# Editing a minibinder against a Solibacillus monooxygenase

The target is an antibiotic biosynthesis monooxygenase from Solibacillus.

Target sequence: MFTVTNRICVKKGFGHKMAPAFIASKSLLNWDGFNKVEVNVCTQPEDHDEMNIMSYWDTLEQFESWRISDDFKAIHSRQASGSGESPVISNRVVISEIAGVLAK

Starting binder: SELTRQAELLVGAFKTMIEIKGGAARRRPKRQLRRLKRMLRKLRAAEGQGFSPALTRAAEKLLAESEYIVEAEFGPYM

Computed backbone of the complex, before any changes:
């Protein structure tokens, strides 16, 4: 199992405000290999907030299939045409394999 | 109910979208937020009575439309 984490720096105050938007769409729930998404917010920095949009996938191939899908491409096309100012400062995608779990 | 929780989540997402956007770009999200708030009130009022098929269909249509708009705005960051 793999995690795909988009680590996003956003304008101060927007971390918790943006979190609902990343779990509002249910379309990913129907995608093979998708397990869950978690949104983590760090407010410790004084001049920005940090967000981790962490998705859990059975395989990287299944994640990649979603990222190249017609559904995903249609989303990109719509955003490119309607862009206003964004609270996003920067982002970095980190892909990891889950090596172990200790849970209650 | 799941419909009620989803409506609440979408209200939050549209409030954030409106805060992000400026000028005329806020008109469409503001209209959608008003529709979502009205639907949420109907869902909460009917929670103890069960949802009629008509209410369920109207809610599902509005929520699906709202999810599509959220996907367009935030999906590339997933």
């Amino acid at each position: 199992m793999f995690t795909v984490t988009n680590r996003i720096c956003v304008k101060k105050g927007f971390g918790h405000k943006m979190a609902p938007a990343f779990i509002a769409s249910k379309s990913l729930l129907n995608w093979d290999g998708f397990n869950k998404v978690e949104v983590n917010v760090c407010t410790q920095p004084e001049d920005h907030d940090e967000m981790n949009i962490m998705s859990y996938w059975d395989t990287l191939e299944q994640f990649e299939s979603w990222r190249i899908s017609d559904d995903f491409k249609a989303i990109h096309s719509r955003q490119a045409s309607g862009s206003g100012e964004s609270p996003v400062i920067s982002n970095r995608v980190v892909i990891s394999e889950i090596a172990g779990v200790l849970a209650k | 109910s799941e419909l009620t929780r989803q409506a609440e989540l979408l209200v939050g997402a549209f409030k954030t979208m409106i805060e992000i956007k400026g000028g005329a770009a806020r008109r469409r999200p503001k209209r959608q937020l008003r529709r979502l708030k009205r639907m949420l009130r109907k869902l909460r009022a009917a929670e103890g009575q069960g949802f009629s098929p008509a209410l369920t269909r109207a809610a599902e249509k509005l929520l699906a439309e709202s999810e599509y708009i959220v996907e367009a705005e935030f999906g590339p960051y997933m």

Every structure and outcome here is a model's prediction, not something measured in an experiment.

## 1. Leu9Val

Per the model, Leu9Val probably impaired recognition of the target. In the starting design, the current lead, Leu9 on the binder's first helix lay against the target's Pro20, Ile23 and Ala24. The mutant could not be placed reliably. Valine is shorter and less comfortable in a helix, so it may have fallen short of this nonpolar patch.

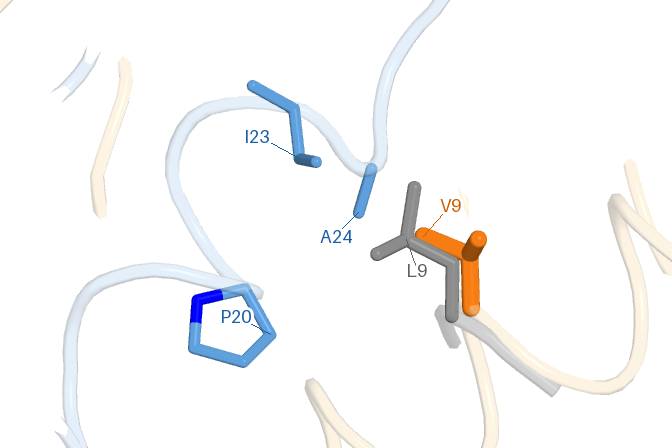
Leu9Val beside the target's Pro20, Ile23 and Ala24, with the old side chain in gray, the new one in orange and target residues in blue. In every panel, a dashed line is a polar contact in that particular model; the text follows the consensus of the predictions, so the two can differ.

## 2. Phe74Ala

The Phe74Ala mutant seemed, in the prediction, to bind less strongly than the current lead. Phe74, on the binder's third helix, had nestled against the target's Met18, Ala21 and Phe22. With alanine, the binding mode became uncertain. Trading a ring for a methyl group probably left that hydrophobic surface unfilled.

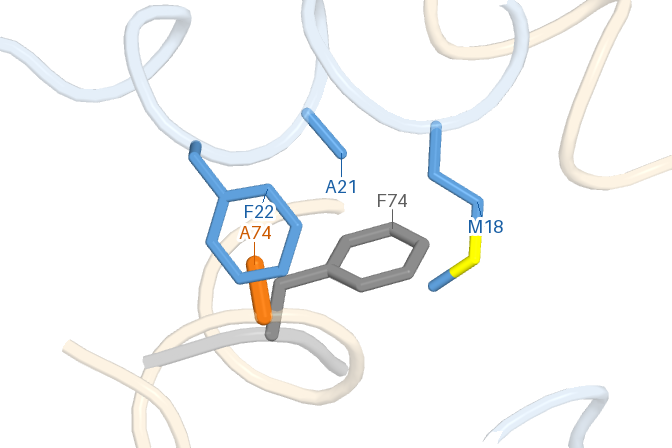
Phe74Ala with the target's Met18, Ala21 and Phe22.

## 3. Glu2Lys

With Glu2Lys, the modelled binder appeared to hold the target far less tightly. Glu2, near the start of the first helix, had formed a salt bridge with the target's Lys26, and no trustworthy complex emerged without it. The edit both removed an attraction and potentially set two positive charges face to face; this mutant alone could not separate those effects.

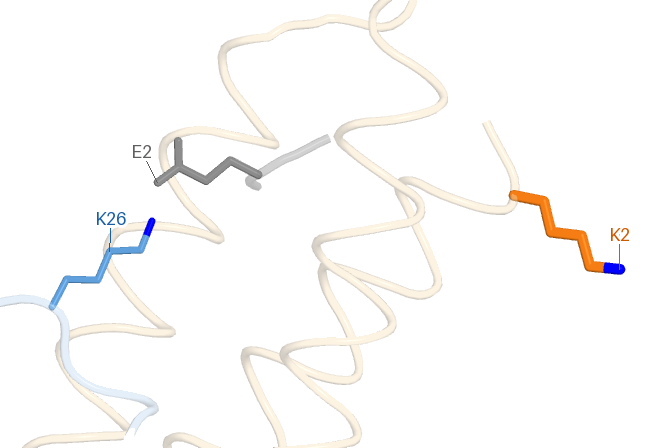
Glu2Lys laid onto the earlier design's pose, near the target's Lys26.

## 4. Tyr77Glu

For Tyr77Glu, predicted binding deteriorated relative to the current lead. At the end of the binder's third helix, Tyr77 had rested its ring on the target's Ile8, Phe22 and Val88 while its backbone hydrogen-bonded to Asn6. The mutant had no dependable placement. A charged carboxylate was probably a poor substitute among such greasy neighbors.

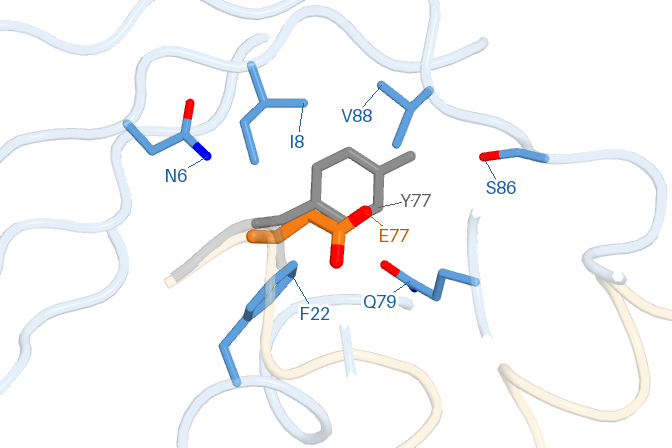
Tyr77Glu among target residues including Asn6, Ile8, Phe22 and Val88.

## 5. Tyr77Ile

Once Tyr77Ile was made, the binder was expected to bind worse. Isoleucine kept the position hydrophobic, yet the model could not settle on a complex. Greasiness alone apparently was not enough: spanning the target's Ile8, Phe22 and Val88 may take the reach and flat face of a ring.

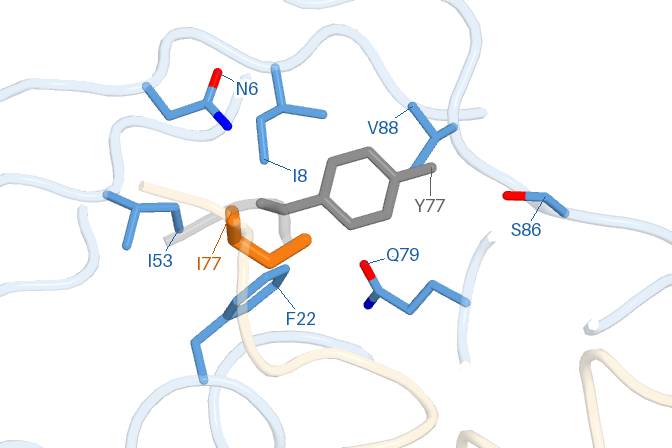
Tyr77Ile among target residues including Ile8, Phe22, Ile53 and Val88.

## 6. Tyr77Gly

According to the model, Tyr77Gly probably weakened recognition, and the mutant's position on the target was unclear. Glycine could in principle still make the backbone hydrogen bond to the target's Asn6, but it offered nothing to the nonpolar residues that tyrosine had covered. Its flexibility may also have frayed the helix end.

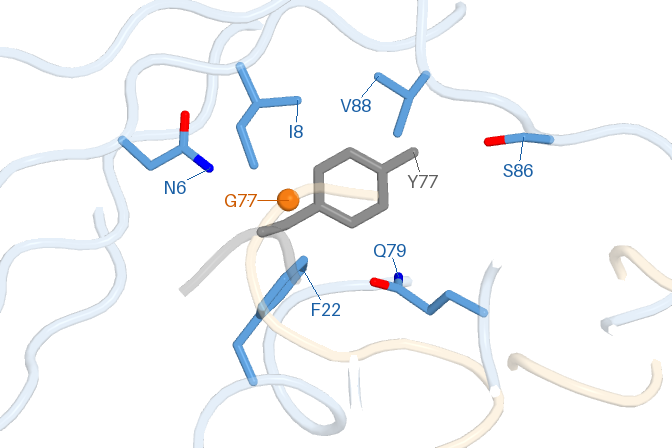
Tyr77Gly with the target's Asn6, Ile8, Phe22 and Val88 among its neighbors.

## 7. Glu19Asn

The Glu19Asn mutant looked, by prediction, like a weaker binder than the current lead. Glu19, on the first helix, had leaned against the target's Phe14 and Lys17 and formed a salt bridge with the latter. No reliable arrangement was found with asparagine, which is shorter and neutral and so may have given up both reach and attraction.

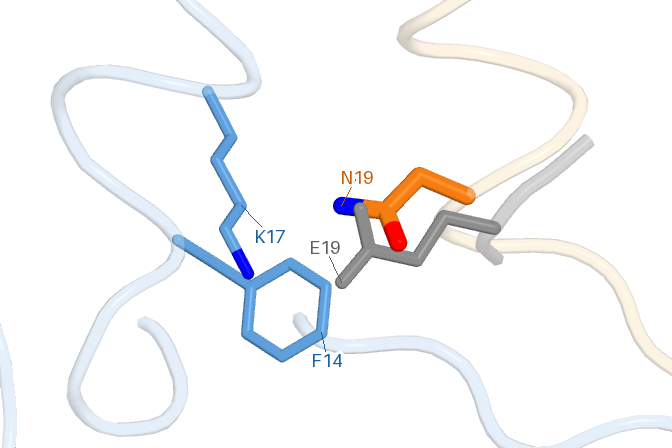
Glu19Asn next to the target's Phe14 and Lys17.

## 8. Glu2Asp

With Glu2Asp, the binder appeared to bind about as tightly in the model. The shorter acid only grazed the target's Lys26. Elsewhere, the binder's Tyr68 shifted from the target's Arg78 to Ile75, Leu9 lost the target's Pro20, and Glu73 lost a backbone hydrogen bond to the target's Gln79. The salt bridge thus seemed dispensable, but the starting design remained the current lead.

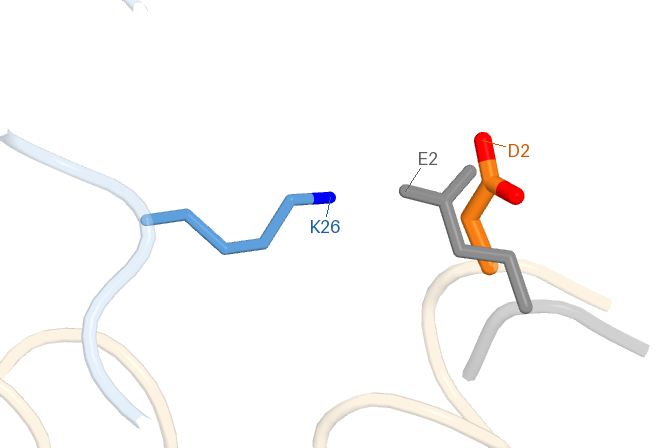
Glu2Asp near the target's Lys26.

## 9. Thr16Gln

For Thr16Gln, computed binding deteriorated sharply. Thr16, on the first helix, had sat against the target's Lys17 and Met18 and hydrogen-bonded to the backbone of Lys17. The mutant yielded no convincing complex. Threonine holds its hydroxyl close to the main chain, and the longer glutamine probably could not reproduce that close fit.

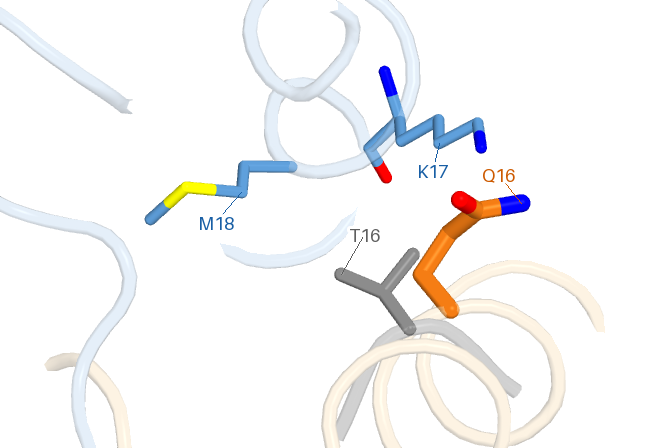
Thr16Gln with the target's Lys17 and Met18.

## 10. Ala13Lys

Making Ala13Lys left a binder predicted to bind far worse. Ala13, in the middle of the first helix, had touched the target's Ala21, and with lysine the model lost confidence in the placement. Two alanines in contact imply closely spaced backbones, probably with little room for a long, charged side chain.

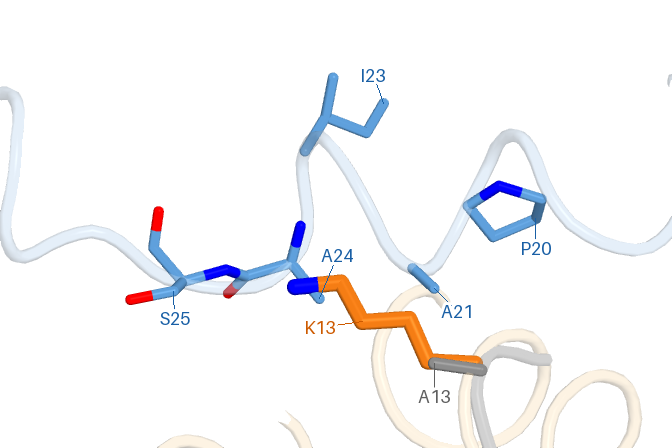
Ala13Lys laid onto the earlier design's pose, near the target's Pro20, Ala21 and Ala24.

## 11. Gly12Lys

Per the model, Gly12Lys probably enhanced recognition greatly. Gly12, on the first helix, had hardly reached the target's Pro20, whereas lysine lay against it. The binder's Glu71 meanwhile stopped resting on the target's Ser25. The new contact could have helped, but so could removing glycine, which tends to destabilize helices. This mutant became the current lead.

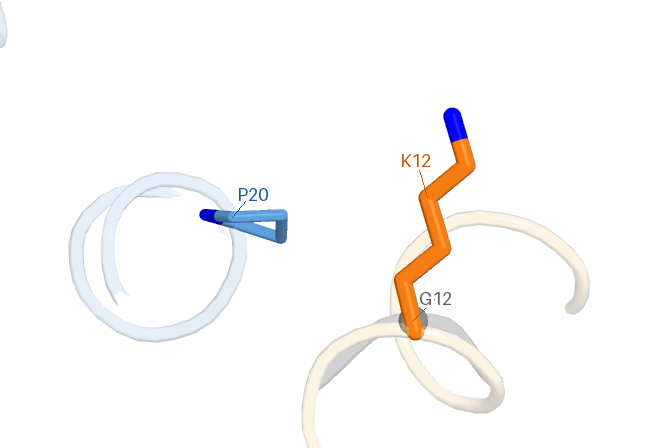
Gly12Lys beside the target's Pro20.

## 12. Ala13Val

The Ala13Val mutant seemed to bind more strongly than the current lead in the prediction. Valine kept the contact with the target's Ala21 and added Pro20. The binder's Glu71 settled back against the target's Ser25, while Lys12 left Pro20 and Glu67 lost a hydrogen bond to the backbone of the target's Lys26. The site apparently had room for a compact nonpolar group, though not for lysine. Val13 joined Lys12 in the current lead.

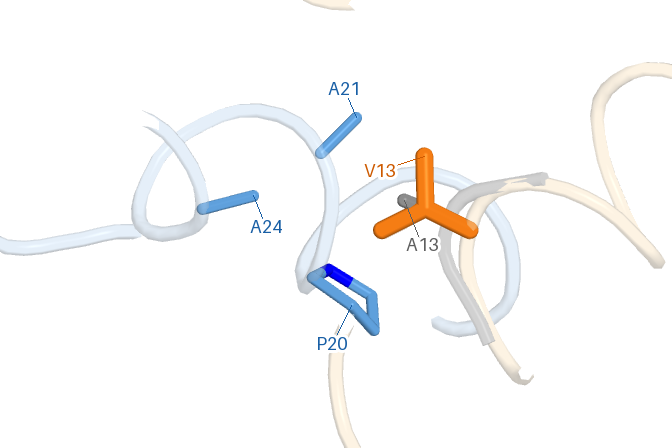
Ala13Val with the target's Pro20, Ala21 and Ala24.

## 13. Ile20Tyr

With Ile20Tyr, the modelled binder appeared to grip more tightly. Ile20, late in the first helix, had met the target's Phe14 and Pro87; tyrosine kept both and extended to Glu85 and Ser86. The binder's Lys12 regained the target's Pro20, Thr16 reached Phe14, and Glu71 formed a salt bridge with the target's Arg78. A broad ring with a polar tip plausibly suited this partly polar loop. The current lead now carried Lys12, Val13 and Tyr20.

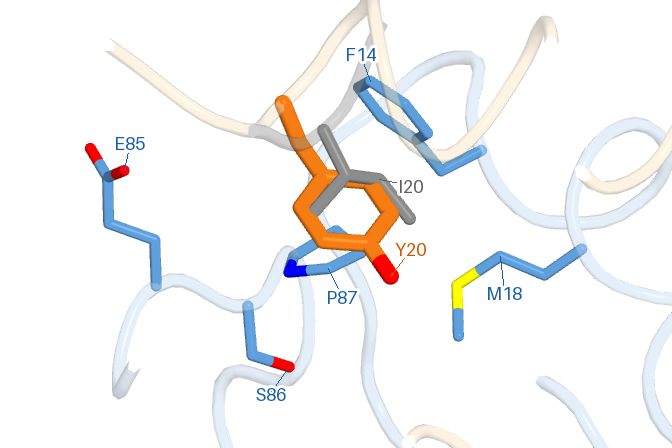
Ile20Tyr with the target's Phe14, Met18, Glu85, Ser86 and Pro87.

## 14. Tyr77Asp

For Tyr77Asp, predicted binding fell relative to the current lead. Aspartate retained the backbone hydrogen bond to the target's Asn6 and touched Phe22, but lost Ile8 and Val88. The binder's neighboring Met78 also let go of the target's Val37. As with the other replacements here, the missing ring was the likely cost, and the backbone bond did not make up for it.

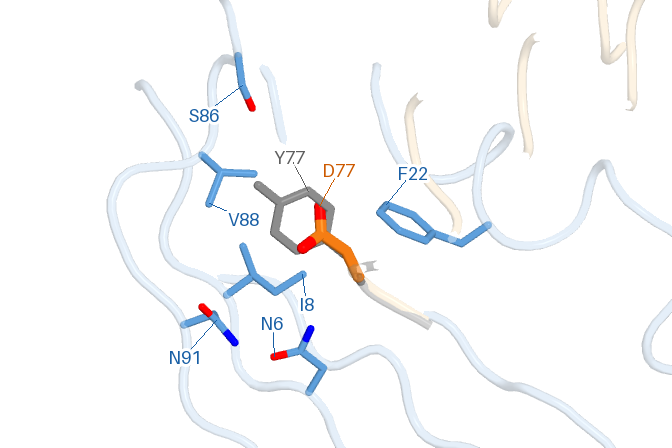
Tyr77Asp among target residues including Asn6, Ile8, Phe22 and Val88.

## 15. Glu2Asp

When Glu2Asp was made in the current lead, the binder was expected to bind about equally well. Asp2 had no lasting contact with the target. The binder's Glu71 and Ala72 also parted from the target's Arg78, and Pro76 from Ile75. Again the salt bridge to Lys26 seemed to matter little, and the edit was not kept.

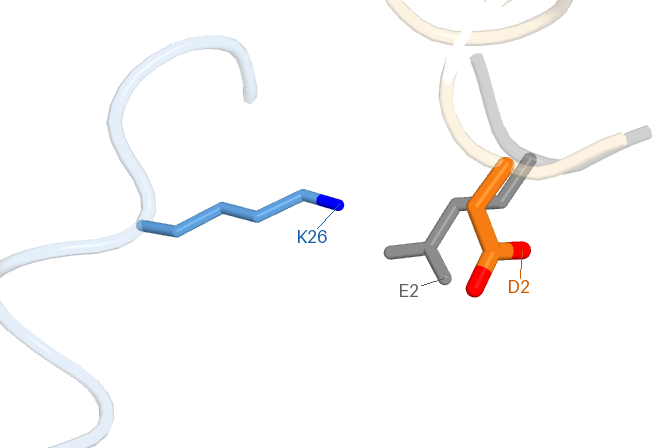
Glu2Asp in the current lead, near the target's Lys26.

## 16. Glu2Gln

By the model's account, Glu2Gln probably left recognition intact. Neutral glutamine only brushed the target's Lys26. The binder's Tyr68 picked up the target's Ile75, while the same contacts of Glu71, Ala72 and Pro76 lapsed as in the previous mutant. With negative charge apparently optional, the earlier lysine result was best explained by repulsion. The current lead kept Glu2.

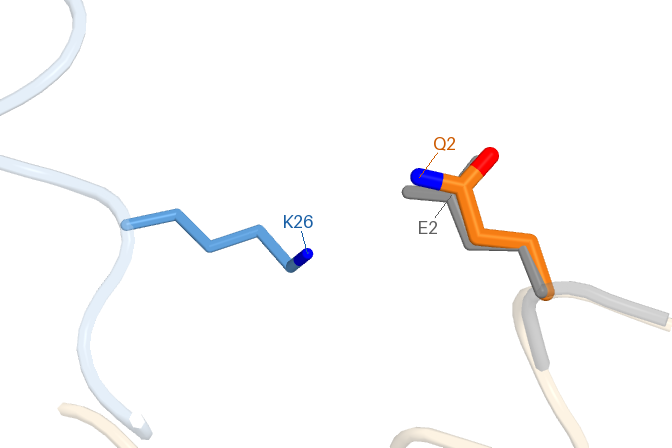
Glu2Gln near the target's Lys26.

## 17. Glu67Lys

The Glu67Lys mutant seemed to bind less strongly in the model than the current lead. Glu67, on the third helix, had only skimmed the target's Ala24. Lysine lay against Ser25, but the binder's Gln6 lost its hydrogen bond to the backbone of Ala24. That loss, or added positive charge near the target's Lys26, may have outweighed the new contact. The edit was dropped.

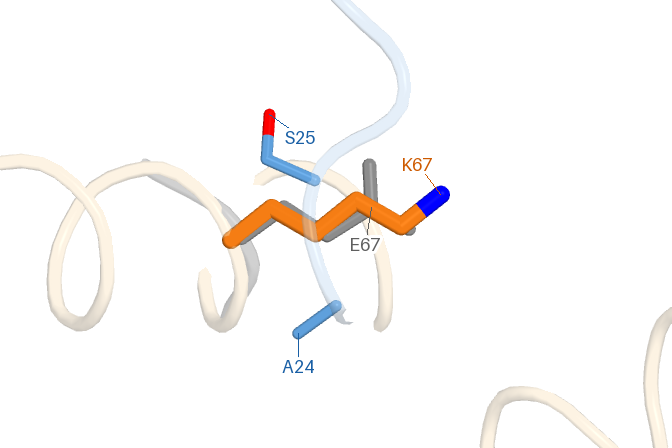
Glu67Lys with the target's Ala24 and Ser25.

## 18. Lys12Ser

With Lys12Ser, the binder appeared to bind about as tightly in the prediction, although serine scarcely reached the target's Pro20. The binder's Tyr68 gained the target's Ile75 and Pro76 a backbone hydrogen bond to Arg67, while Thr16 lost Met18, and Glu71 and Ala72 lost Arg78. This suggested that the earlier gain owed more to replacing glycine than to lysine itself, though the surrounding sequence had since changed. The current lead kept Lys12.

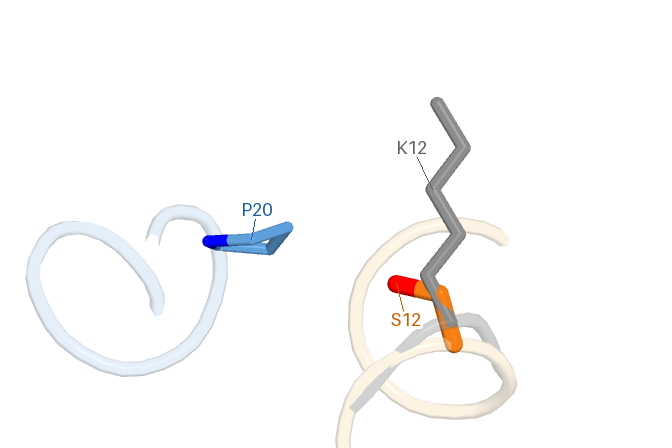
Lys12Ser beside the target's Pro20.

## What this target wants from a binder

The best design was the Ile20Tyr mutant, which also carried Gly12Lys and Ala13Val. It was predicted to bind far better than the starting design, with a confidently modelled interface.

Final binder: SELTRQAELLVKVFKTMIEYKGGAARRRPKRQLRRLKRMLRKLRAAEGQGFSPALTRAAEKLLAESEYIVEAEFGPYM

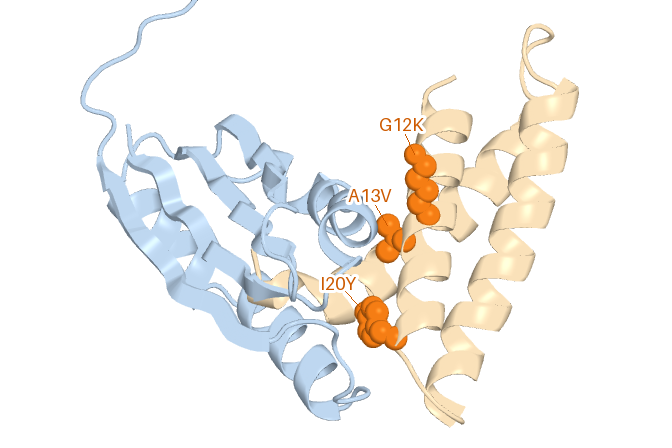
The final complex, with the target in pale blue, the binder in pale orange and the side chains that differ from the start as orange spheres.

On the binder's first helix, the predictions favored a close fit along the target's Phe14 to Ala24. That meant leucine at position 9, compact nonpolar valine at 13, threonine at 16 for its hydrogen bond to the target backbone, and glutamate at 19 opposite Lys17. Tyrosine at 20 extended the interface over the target's Glu85 to Pro87 loop. Position 12 seemed mainly to need something other than glycine.

On the third helix, they favored aromatic rings at 74 and 77, flanking the target's Phe22 and covering nearby nonpolar residues. The binder's Glu71, Pro76 and Met78 also made contacts, but were never edited, so their importance remained untested.

The predictions argued against shrinking Leu9, Glu19 or Phe74, putting long side chains at 13 or 16, or replacing Tyr77 with a small, acidic or branched residue. They also disfavored lysine at positions 2 and 67, near the target's Lys26, although position 2 tolerated either an acid or neutral glutamine.